# Variants of a minibinder against an archaeal DUF5611 protein

The target was a DUF5611 domain-containing protein from Archaea, and the sequence used may cover just one of its domains. The site lay mainly on two helical stretches that mixed hydrophobic and charged side chains, with adjoining strands and a loop. The binder was a 75-residue minibinder with three helices.

Target sequence: MQIQPIKRGHGKNLEGDGLRRILADVFGEEHVGESSGKYEVFYGALNPLRTWLEGKGLAVETIMKKDVDEEVARDTIKKYNQFLDRATGYTAKERIKRARKGG

Starting binder sequence: QNLKLFSSKEAMAGVNQAVEKVENVIVNAEDDEEMSNEDEDELQMKMFFKVLRRVSDSEKKKYIAILVQKFFQLQ

Co-folded model of the target and the binder:
Amino acid sequence: MQIQPIKRGHGKNLEGDGLRRILADVFGEEHVGESSGKYEVFYGALNPLRTWLEGKGLAVETIMKKDVDEEVARDTIKKYNQFLDRATGYTAKERIKRARKGG
Amino acid sequence: QNLKLFSSKEAMAGVNQAVEKVENVIVNAEDDEEMSNEDEDELQMKMFFKVLRRVSDSEKKKYIAILVQKFFQLQ
């Protein structure tokens, strides 16, 4: 489990139905489920992605299929990055840099 | 050219090295050199896919799953 930082001003976009709507827009509504205030996405290589608001951050938990085609992997990575970009306000590059530099 | 295939030990080392190279490129980039998210995705996929050319066809799907998980763990 990771807690992804949310860029200042983006947290309000996730309140209420906001997180669900981003997941539905990115992965498709038919692939998004909800259980106990947490969301689950079964899409591509994700089996599943679990995500929910956790304090001031976004909790993210990924379980991968054991065997993944290259084309599926490319699409899954693209969708995962699009999701986190919209949900956190940070790009994949920014998230990796922040995780290493500490700030 | 037919590339020499990795053994199982070499394949995992190659996967780990591919992930570290992507991480190092991103972390060591100058602050005023910005890539779009689409450019970063393309670079990452290109680096990851190169290592797969050294992996046997029967094991590619397993190592692809490992590569994707490790990339998500970088973030």
């Amino acid at each position: 489990m990771q807690i992804q930082p949310i860029k200042r001003g983006h947290g309000k976009n996730l309140e209420g139905d906001g997180l669900r709507r981003i997941l539905a827009d990115v992965f498709g509504e038919e692939h998004v489920g909800e259980s106990s205030g947490k969301y689950e996405v079964f899409y591509g290589a994700l089996n599943p992605l679990r995500t929910w608001l956790e304090g001031k951050g976004l909790a993210v938990e990924t379980i991968m299929k054991k065997d993944v085609d290259e084309e599926v992997a490319r699409d899954t990575i693209k969708k995962y990055n699009q999701f986190l970009d919209r949900a956190t306000g940070y790009t994949a590059k920014e998230r990796i840099k922040r995780a290493r530099k500490g700030g | 050219q037919n590339l020499k295939l990795f053994s199982s030990k070499e394949a995992m080392a190659g996967v780990n090295q591919a992930v570290e190279k992507v991480e190092n490129v991103i972390v060591n980039a100058e602050d005023d050199e910005e890539m779009s998210n689409e450019d970063e995705d393309e670079l990452q996929m290109k680096m990851f896919f190169k290592v797969l050319r050294r992996v046997s066809d029967s094991e590619k799907k397993k190592y692809i799953a490992i590569l994707v998980q490790k990339f998500f763990q970088l973030q």

All structures and binding outcomes here were computed, and none was checked by experiment. Each candidate was made from, and compared with, the best design up to that point, called the reference. Edits always refer to the binder. Both chains had a valine at position 68, so the two are distinguished throughout.

## 1. Ala29Val

Ala29Val, in the loop after helix 1, was predicted to be neutral. The alanine had only grazed target Lys93 and Lys97, and the valine found no lasting contact. Elsewhere, binder Phe72 gained contacts with target Gln2 and Leu46, while binder Lys61 lost its backbone hydrogen bond to target Val68 and its salt bridge to target Asp69. The starting design remained the reference.

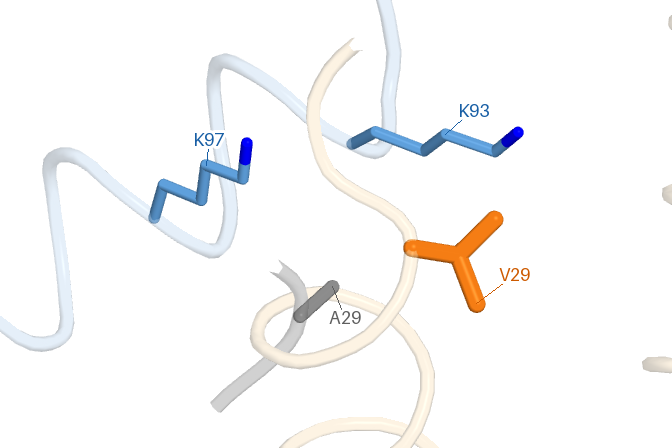
Ala29Val is shown near target Lys93 and Lys97, with the old side chain in gray, the new one in orange and target residues in blue. Each close-up shows one of several predicted models, with close polar atoms joined by dashes; the text goes by what most predictions agree on, which may be fewer bonds.

## 2. Glu40Tyr and Val68Gln

With Glu40Tyr in helix 2 and Val68Gln in helix 3, predicted binding was reduced. Glu40 had scarcely reached target Lys93, whereas the tyrosine lay against target Asn81, Ala92 and Ile96. Gln68 kept the valine's contacts with target Met64, Ala73 and Ile77 and added a hydrogen bond to the Ala73 backbone. Placing a polar amide in this hydrophobic patch may have cost more than the bond repaid, although the tyrosine could also have been responsible. Neither edit was kept.

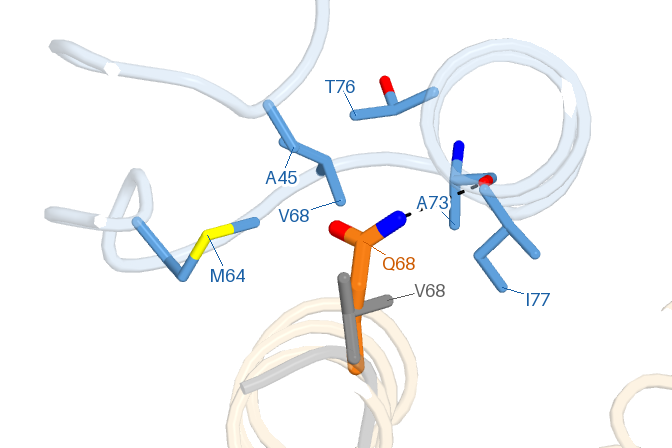
Val68Gln is shown among target Ala45, Met64, Val68, Ala73, Thr76 and Ile77.

## 3. Phe49Arg

The candidate carrying Phe49Arg, in helix 2, came out ahead in the prediction. The phenylalanine had rested against two charged target residues, Glu70 and Arg74. Arginine stayed against Glu70 and formed a salt bridge with it, which probably suited this polar surface better than an aromatic ring did. Binder Ala29 and Asp31 also gained polar contacts with target Lys93. This candidate became the reference.

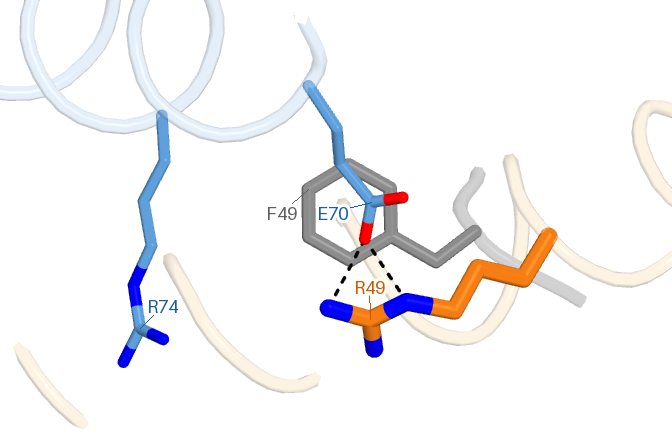
Phe49Arg is shown beside target Glu70 and Arg74.

## 4. Ile26Met

Ile26Met, in helix 1, left predicted binding unchanged. The isoleucine had packed against target Lys93 and Ile96, and methionine held both while also reaching target Ala92. Either hydrophobic side chain appeared sufficient to cover this surface, and the reference kept Ile26.

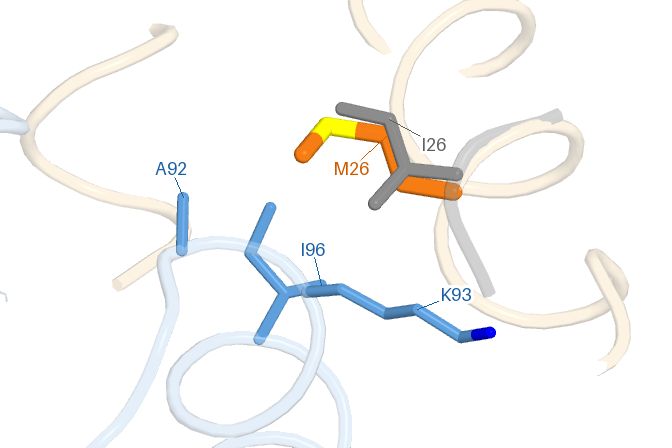
Ile26Met is shown with target Ala92, Lys93 and Ile96.

## 5. Asp31Lys

The charge reversal Asp31Lys, in the loop between helices 1 and 2, was level with the reference by the score. The aspartate's salt bridge to target Lys93 disappeared, and the new lysine had no stable partner. Salt bridges on loops often contribute little because water competes for both charges, which could explain the tolerance. The edit was not carried forward.

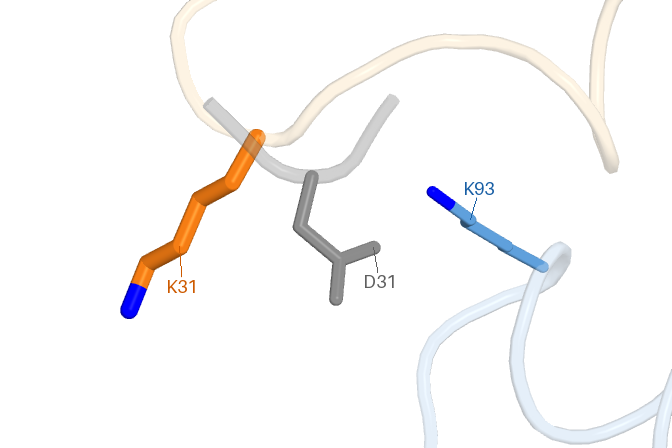
Asp31Lys is shown near target Lys93.

## 6. Phe72Met

Phe72Met, in helix 3, was predicted to be neutral. The ring had contacted target Thr62, Met64, Thr76, Ile77 and Tyr80. Methionine kept the last three and reached target Leu46 in place of the first two. A large, flexible hydrophobic side chain seemed able to substitute for the aromatic one, but it offered no advantage and Phe72 stayed.

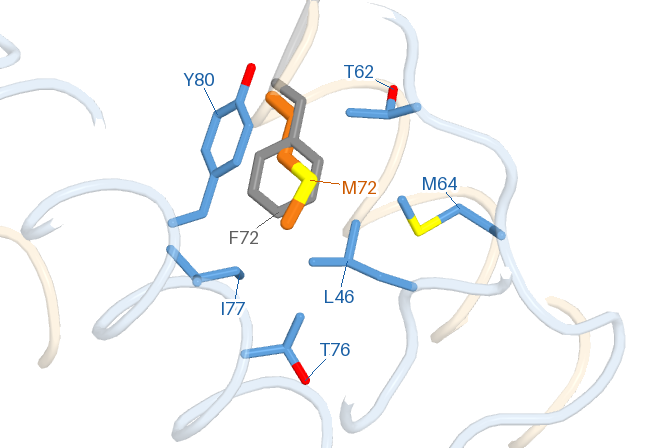
Phe72Met is shown among target Leu46, Thr62, Met64, Thr76, Ile77 and Tyr80.

## 7. Phe48Met

Predicted binding was improved by Phe48Met, in helix 2. The phenylalanine had packed against target Ile77, while the methionine only brushed target Ala73, so the local contacts did not explain the gain. Earlier in the same helix, binder Asn37 and Asp41 gained hydrogen bonds to target Asp85 and Asn81, respectively. Removing the rigid ring may have let the helix settle more favorably against the target. The candidate became the reference, now carrying Met48 and Arg49.

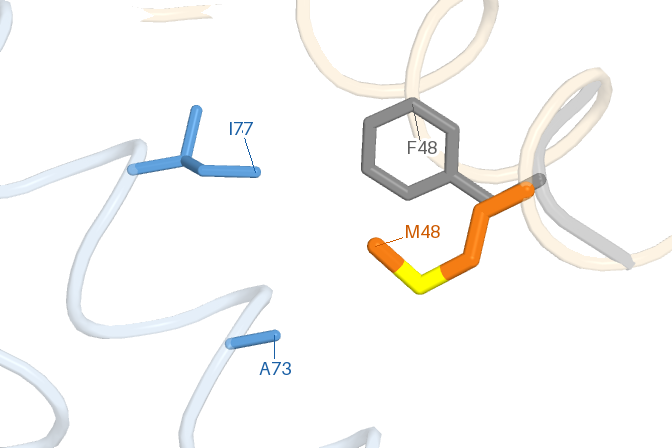
Phe48Met is shown with target Ala73 and Ile77.

## 8. Glu33Lys and Gln44Met

Together, Glu33Lys in the loop before helix 2 and Gln44Met within that helix left predicted binding unchanged. Glu33 had made marginal contact with target Lys93, and its replacement made none that persisted. At binder position 44, glutamine and methionine alike only skimmed target Ile77. Both positions seemed too peripheral for these edits to matter, and neither edit was retained.

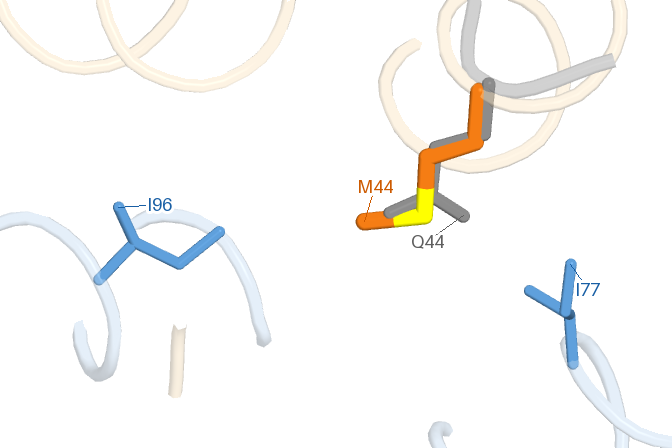
Gln44Met is shown near target Ile77 and Ile96.

## 9. Lys61Trp and Gln75Glu

The candidate combining Lys61Trp in helix 3 with Gln75Glu at the C-terminus was far inferior by the score. In the reference, Lys61 lay against target Asp67 and Val68, with a backbone hydrogen bond to that valine and a salt bridge to target Asp69. Gln75 hydrogen-bonded to target Gln2, Gln4, Asn81 and Arg95 and packed against target Arg95 and Ile96.

The candidate could not be placed reliably on the target, so its new contacts were unknown. Tryptophan removed a complementary charge and added bulk, while glutamate removed the side-chain amide's ability to donate hydrogen bonds. Either or both might have caused the drop, and both were discarded.

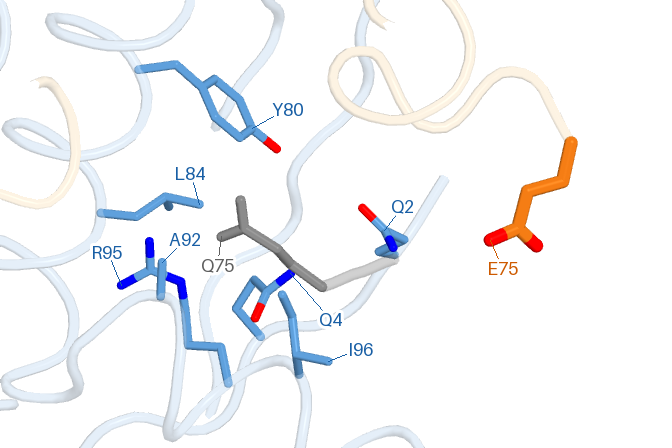
Gln75Glu is shown with the variant overlaid on the earlier design's pose, near target Gln2, Gln4, Tyr80, Leu84, Ala92, Arg95 and Ile96.

## 10. Ala65Ser and Val68Leu

Ala65Ser and Val68Leu, both in helix 3, were predicted to be neutral as a pair. Serine traded the alanine's contact with target Val68 for one with target Lys66 and a hydrogen bond to the backbone of target Lys65. Leucine covered target Met64, Ala73 and Ile77 just as the binder's valine had, suggesting that the patch had room for a slightly larger aliphatic group. Binder Gln69 and Phe72 each lost a contact with target Thr62. The reference stood.

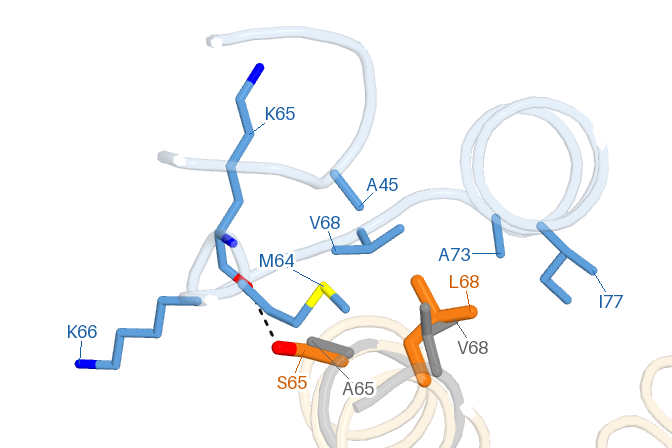
Val68Leu and Ala65Ser are shown with target Ala45, Met64, Lys65, Lys66, Val68, Ala73 and Ile77.

## 11. Asn24Gly

Asn24Gly, in helix 1, came out even in the prediction. The asparagine's hydrogen bond to target Arg100 was lost, and glycine made no regular contact. The backbone of binder Leu74 picked up a bond to the same arginine, so the original bond may have been either minor or compensated for. Asn24 was retained.

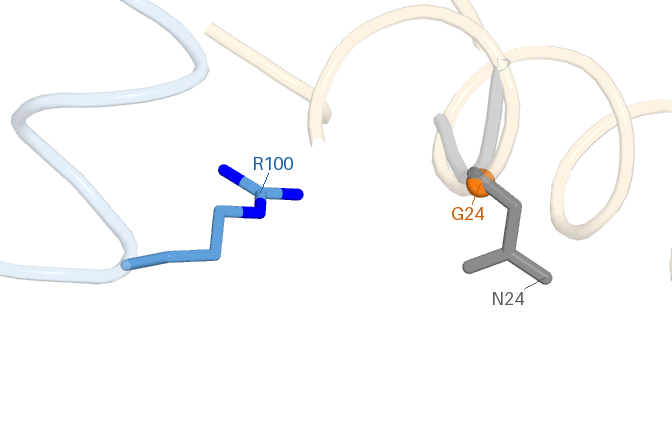
Asn24Gly is shown beside target Arg100.

## 12. Arg49Asn and Val68Met

Pairing Arg49Asn in helix 2 with Val68Met in helix 3 was predicted to be deleterious. The short, neutral asparagine hardly reached target Glu70 and could not replace the arginine's salt bridge. Met68 still contacted target Met64 and Ala73, but exchanged target Ile77 for target Ala45 and Thr76. Binder Lys61 also lost its hydrogen bond and salt bridge to the target loop.

A cost from losing the Glu70 pairing would agree with candidate 3, though the effect of the methionine could not be separated from it. Both edits were set aside.

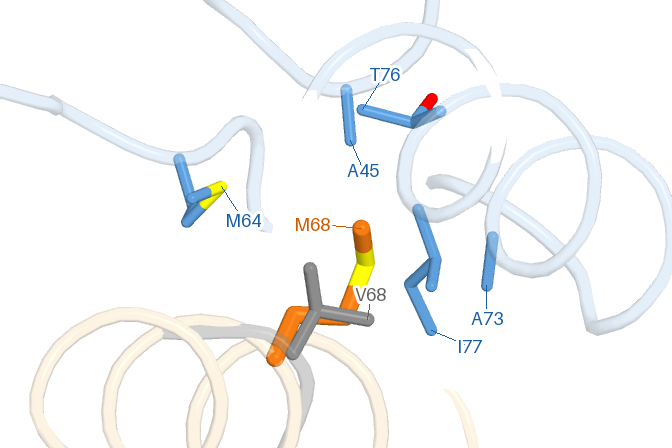
Val68Met is shown among target Ala45, Met64, Ala73, Thr76 and Ile77.

## 13. Ile26Val

Predicted binding was unchanged by Ile26Val, in helix 1. Although one carbon smaller, valine kept the isoleucine's contacts with target Lys93 and Ile96. Taken with the earlier methionine variant, this suggested that the position accepted hydrophobic side chains of several sizes. The reference again kept isoleucine.

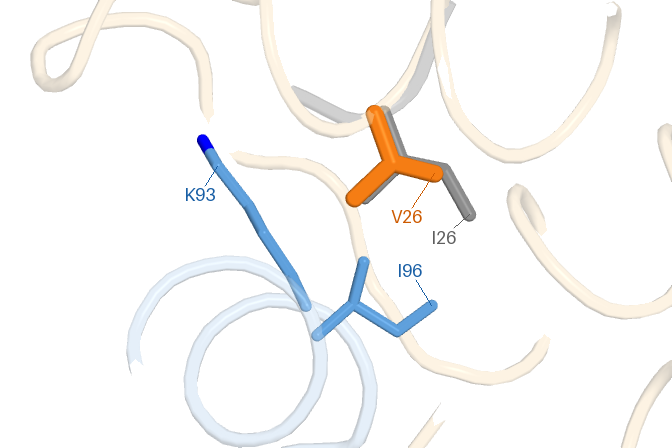
Ile26Val is shown with target Lys93 and Ile96.

## 14. Lys61Leu and Gln73Val

With Lys61Leu and Gln73Val, both in helix 3, the candidate came out far behind in the prediction. No dependable bound arrangement was obtained, leaving only the old contacts to interpret. Lys61 had engaged target Asp67, Val68 and Asp69, and Gln73 had hydrogen-bonded through its backbone to target Gln2.

As in candidate 9, a hydrophobic residue replaced a lysine facing an acidic loop, which made position 61 a plausible common cause. It was not edited alone, however, and valine's low helix propensity could also have disturbed the end of helix 3. Neither edit was adopted.

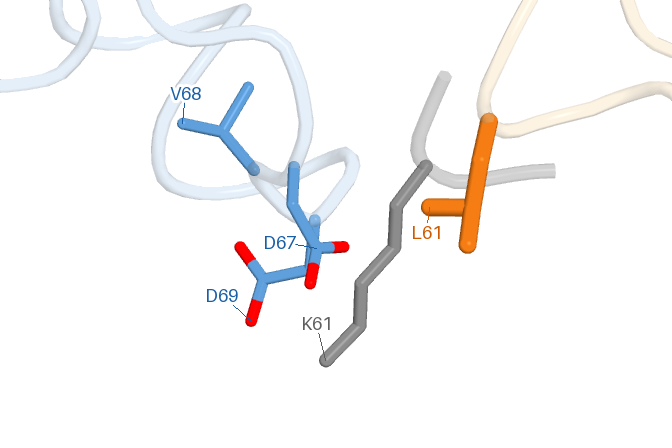
Lys61Leu is shown near target Asp67, Val68 and Asp69.

## 15. Glu40Val and Asp41Glu

The adjacent helix 2 edits Glu40Val and Asp41Glu were together predicted to be beneficial. Glu40 had touched target Lys93 and hydrogen-bonded to its backbone, whereas valine sat against target Ala92. Asp41 had hydrogen-bonded to target Asn81. The longer glutamate instead lay along target Arg74, Ile77 and Lys78, forming salt bridges with both basic residues.

The extra methylene probably brought the carboxylate within reach of those charges, while valine offered a small nonpolar partner for the alanine. Credit could not be divided between the edits, and both entered the new reference.

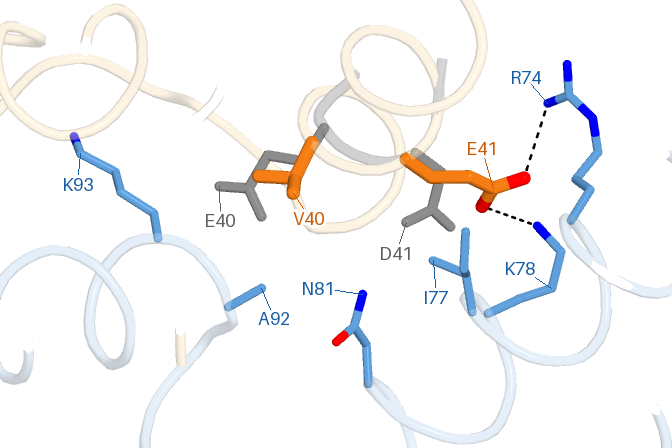
Asp41Glu and Glu40Val are shown with target Arg74, Ile77, Lys78, Asn81, Ala92 and Lys93.

## 16. Glu23Arg

Glu23Arg, in helix 1, was neither superior nor inferior by the score. The glutamate had formed a salt bridge with target Arg100, and the arginine made no sustained contact. As with Asp31Lys, the new side chain could presumably avoid the like charge by facing solvent. The edit was not kept.

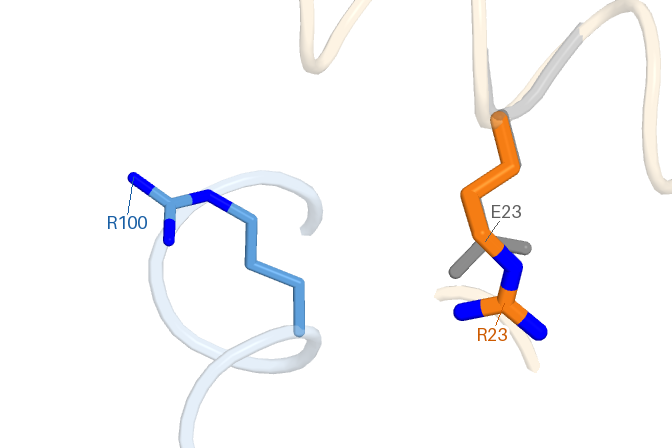
Glu23Arg is shown near target Arg100.

## 17. Leu74Val

Leu74Val, at the end of helix 3, made no appreciable difference to predicted binding. Leucine had packed against target Ile96, while the shorter valine only grazed target Gln2, Ile96 and Ala99. Binder Ile26 and Gln75 also covered Ile96, which may have made the leucine's contribution dispensable. The reference retained Leu74.

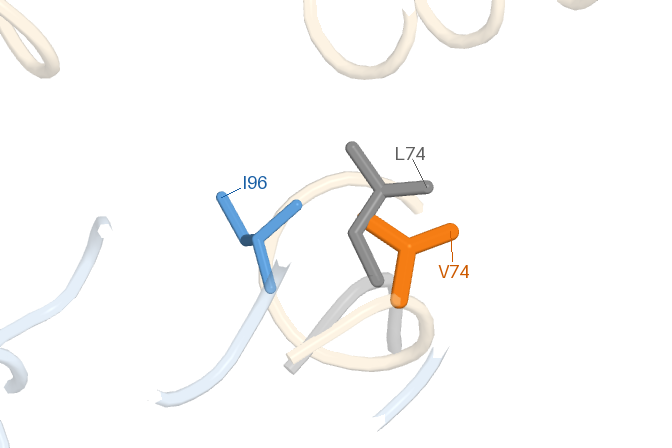
Leu74Val is shown beside target Ile96.

## 18. Asp31Pro and Phe72Met

The loop edit Asp31Pro and the helix 3 edit Phe72Met were jointly predicted to be neutral. Asp31, which in this reference formed a salt bridge with target Lys97, gave way to a proline in faint contact with target Lys93. Met72 preserved the ring's contacts with target Thr62, Met64, Thr76 and Tyr80, and swapped target Ile77 for Leu46. The result matched the tolerance seen earlier at both positions, and neither edit was carried forward.

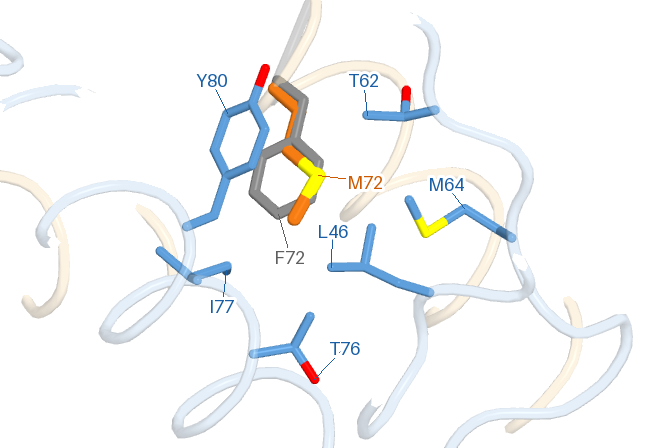
Phe72Met is shown with target Leu46, Thr62, Met64, Thr76, Ile77 and Tyr80.

## What the predictions favored

Candidate 15 was the best overall and was far superior to the starting design by the score. It carried Glu40Val, Asp41Glu, Phe48Met and Phe49Arg, all in helix 2, and its interface was predicted with confidence.

Final binder sequence: QNLKLFSSKEAMAGVNQAVEKVENVIVNAEDDEEMSNEDVEELQMKMMRKVLRRVSDSEKKKYIAILVQKFFQLQ

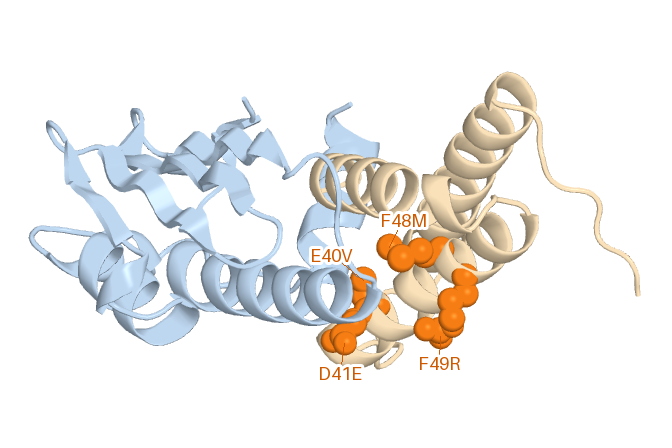
The whole final complex is shown with the target in pale blue, the binder in pale orange and the side chains that differ from the start as orange spheres.

On helix 3, the predictions favored hydrophobic residues over the target surface formed by Met64, Ala73, Ile77 and Tyr80. Valine or leucine served at binder position 68, and phenylalanine or methionine at 72. Polar residues flanked this core, with binder Lys61 at the target's acidic loop and binder Gln75 in a network of hydrogen bonds.

On helix 2, they favored long side chains of complementary charge: binder Arg49 opposite target Glu70, and binder Glu41 opposite target Arg74 and Lys78. Glu41 was only assessed together with binder Val40, which lay against target Ala92. Methionine was preferred to phenylalanine at binder position 48. The edits tried in helix 1 and the following loop mattered little, even when they removed salt bridges.

The combinations to avoid most were those replacing binder Lys61 with a hydrophobic residue while also altering Gln73 or Gln75. Smaller predicted losses accompanied Gln68 with Tyr40, and Met68 with Asn49. Because all of these were paired edits, the cautious reading was to preserve Lys61 and both glutamines near the C-terminus, keep Arg49, and hold a branched aliphatic residue at binder position 68.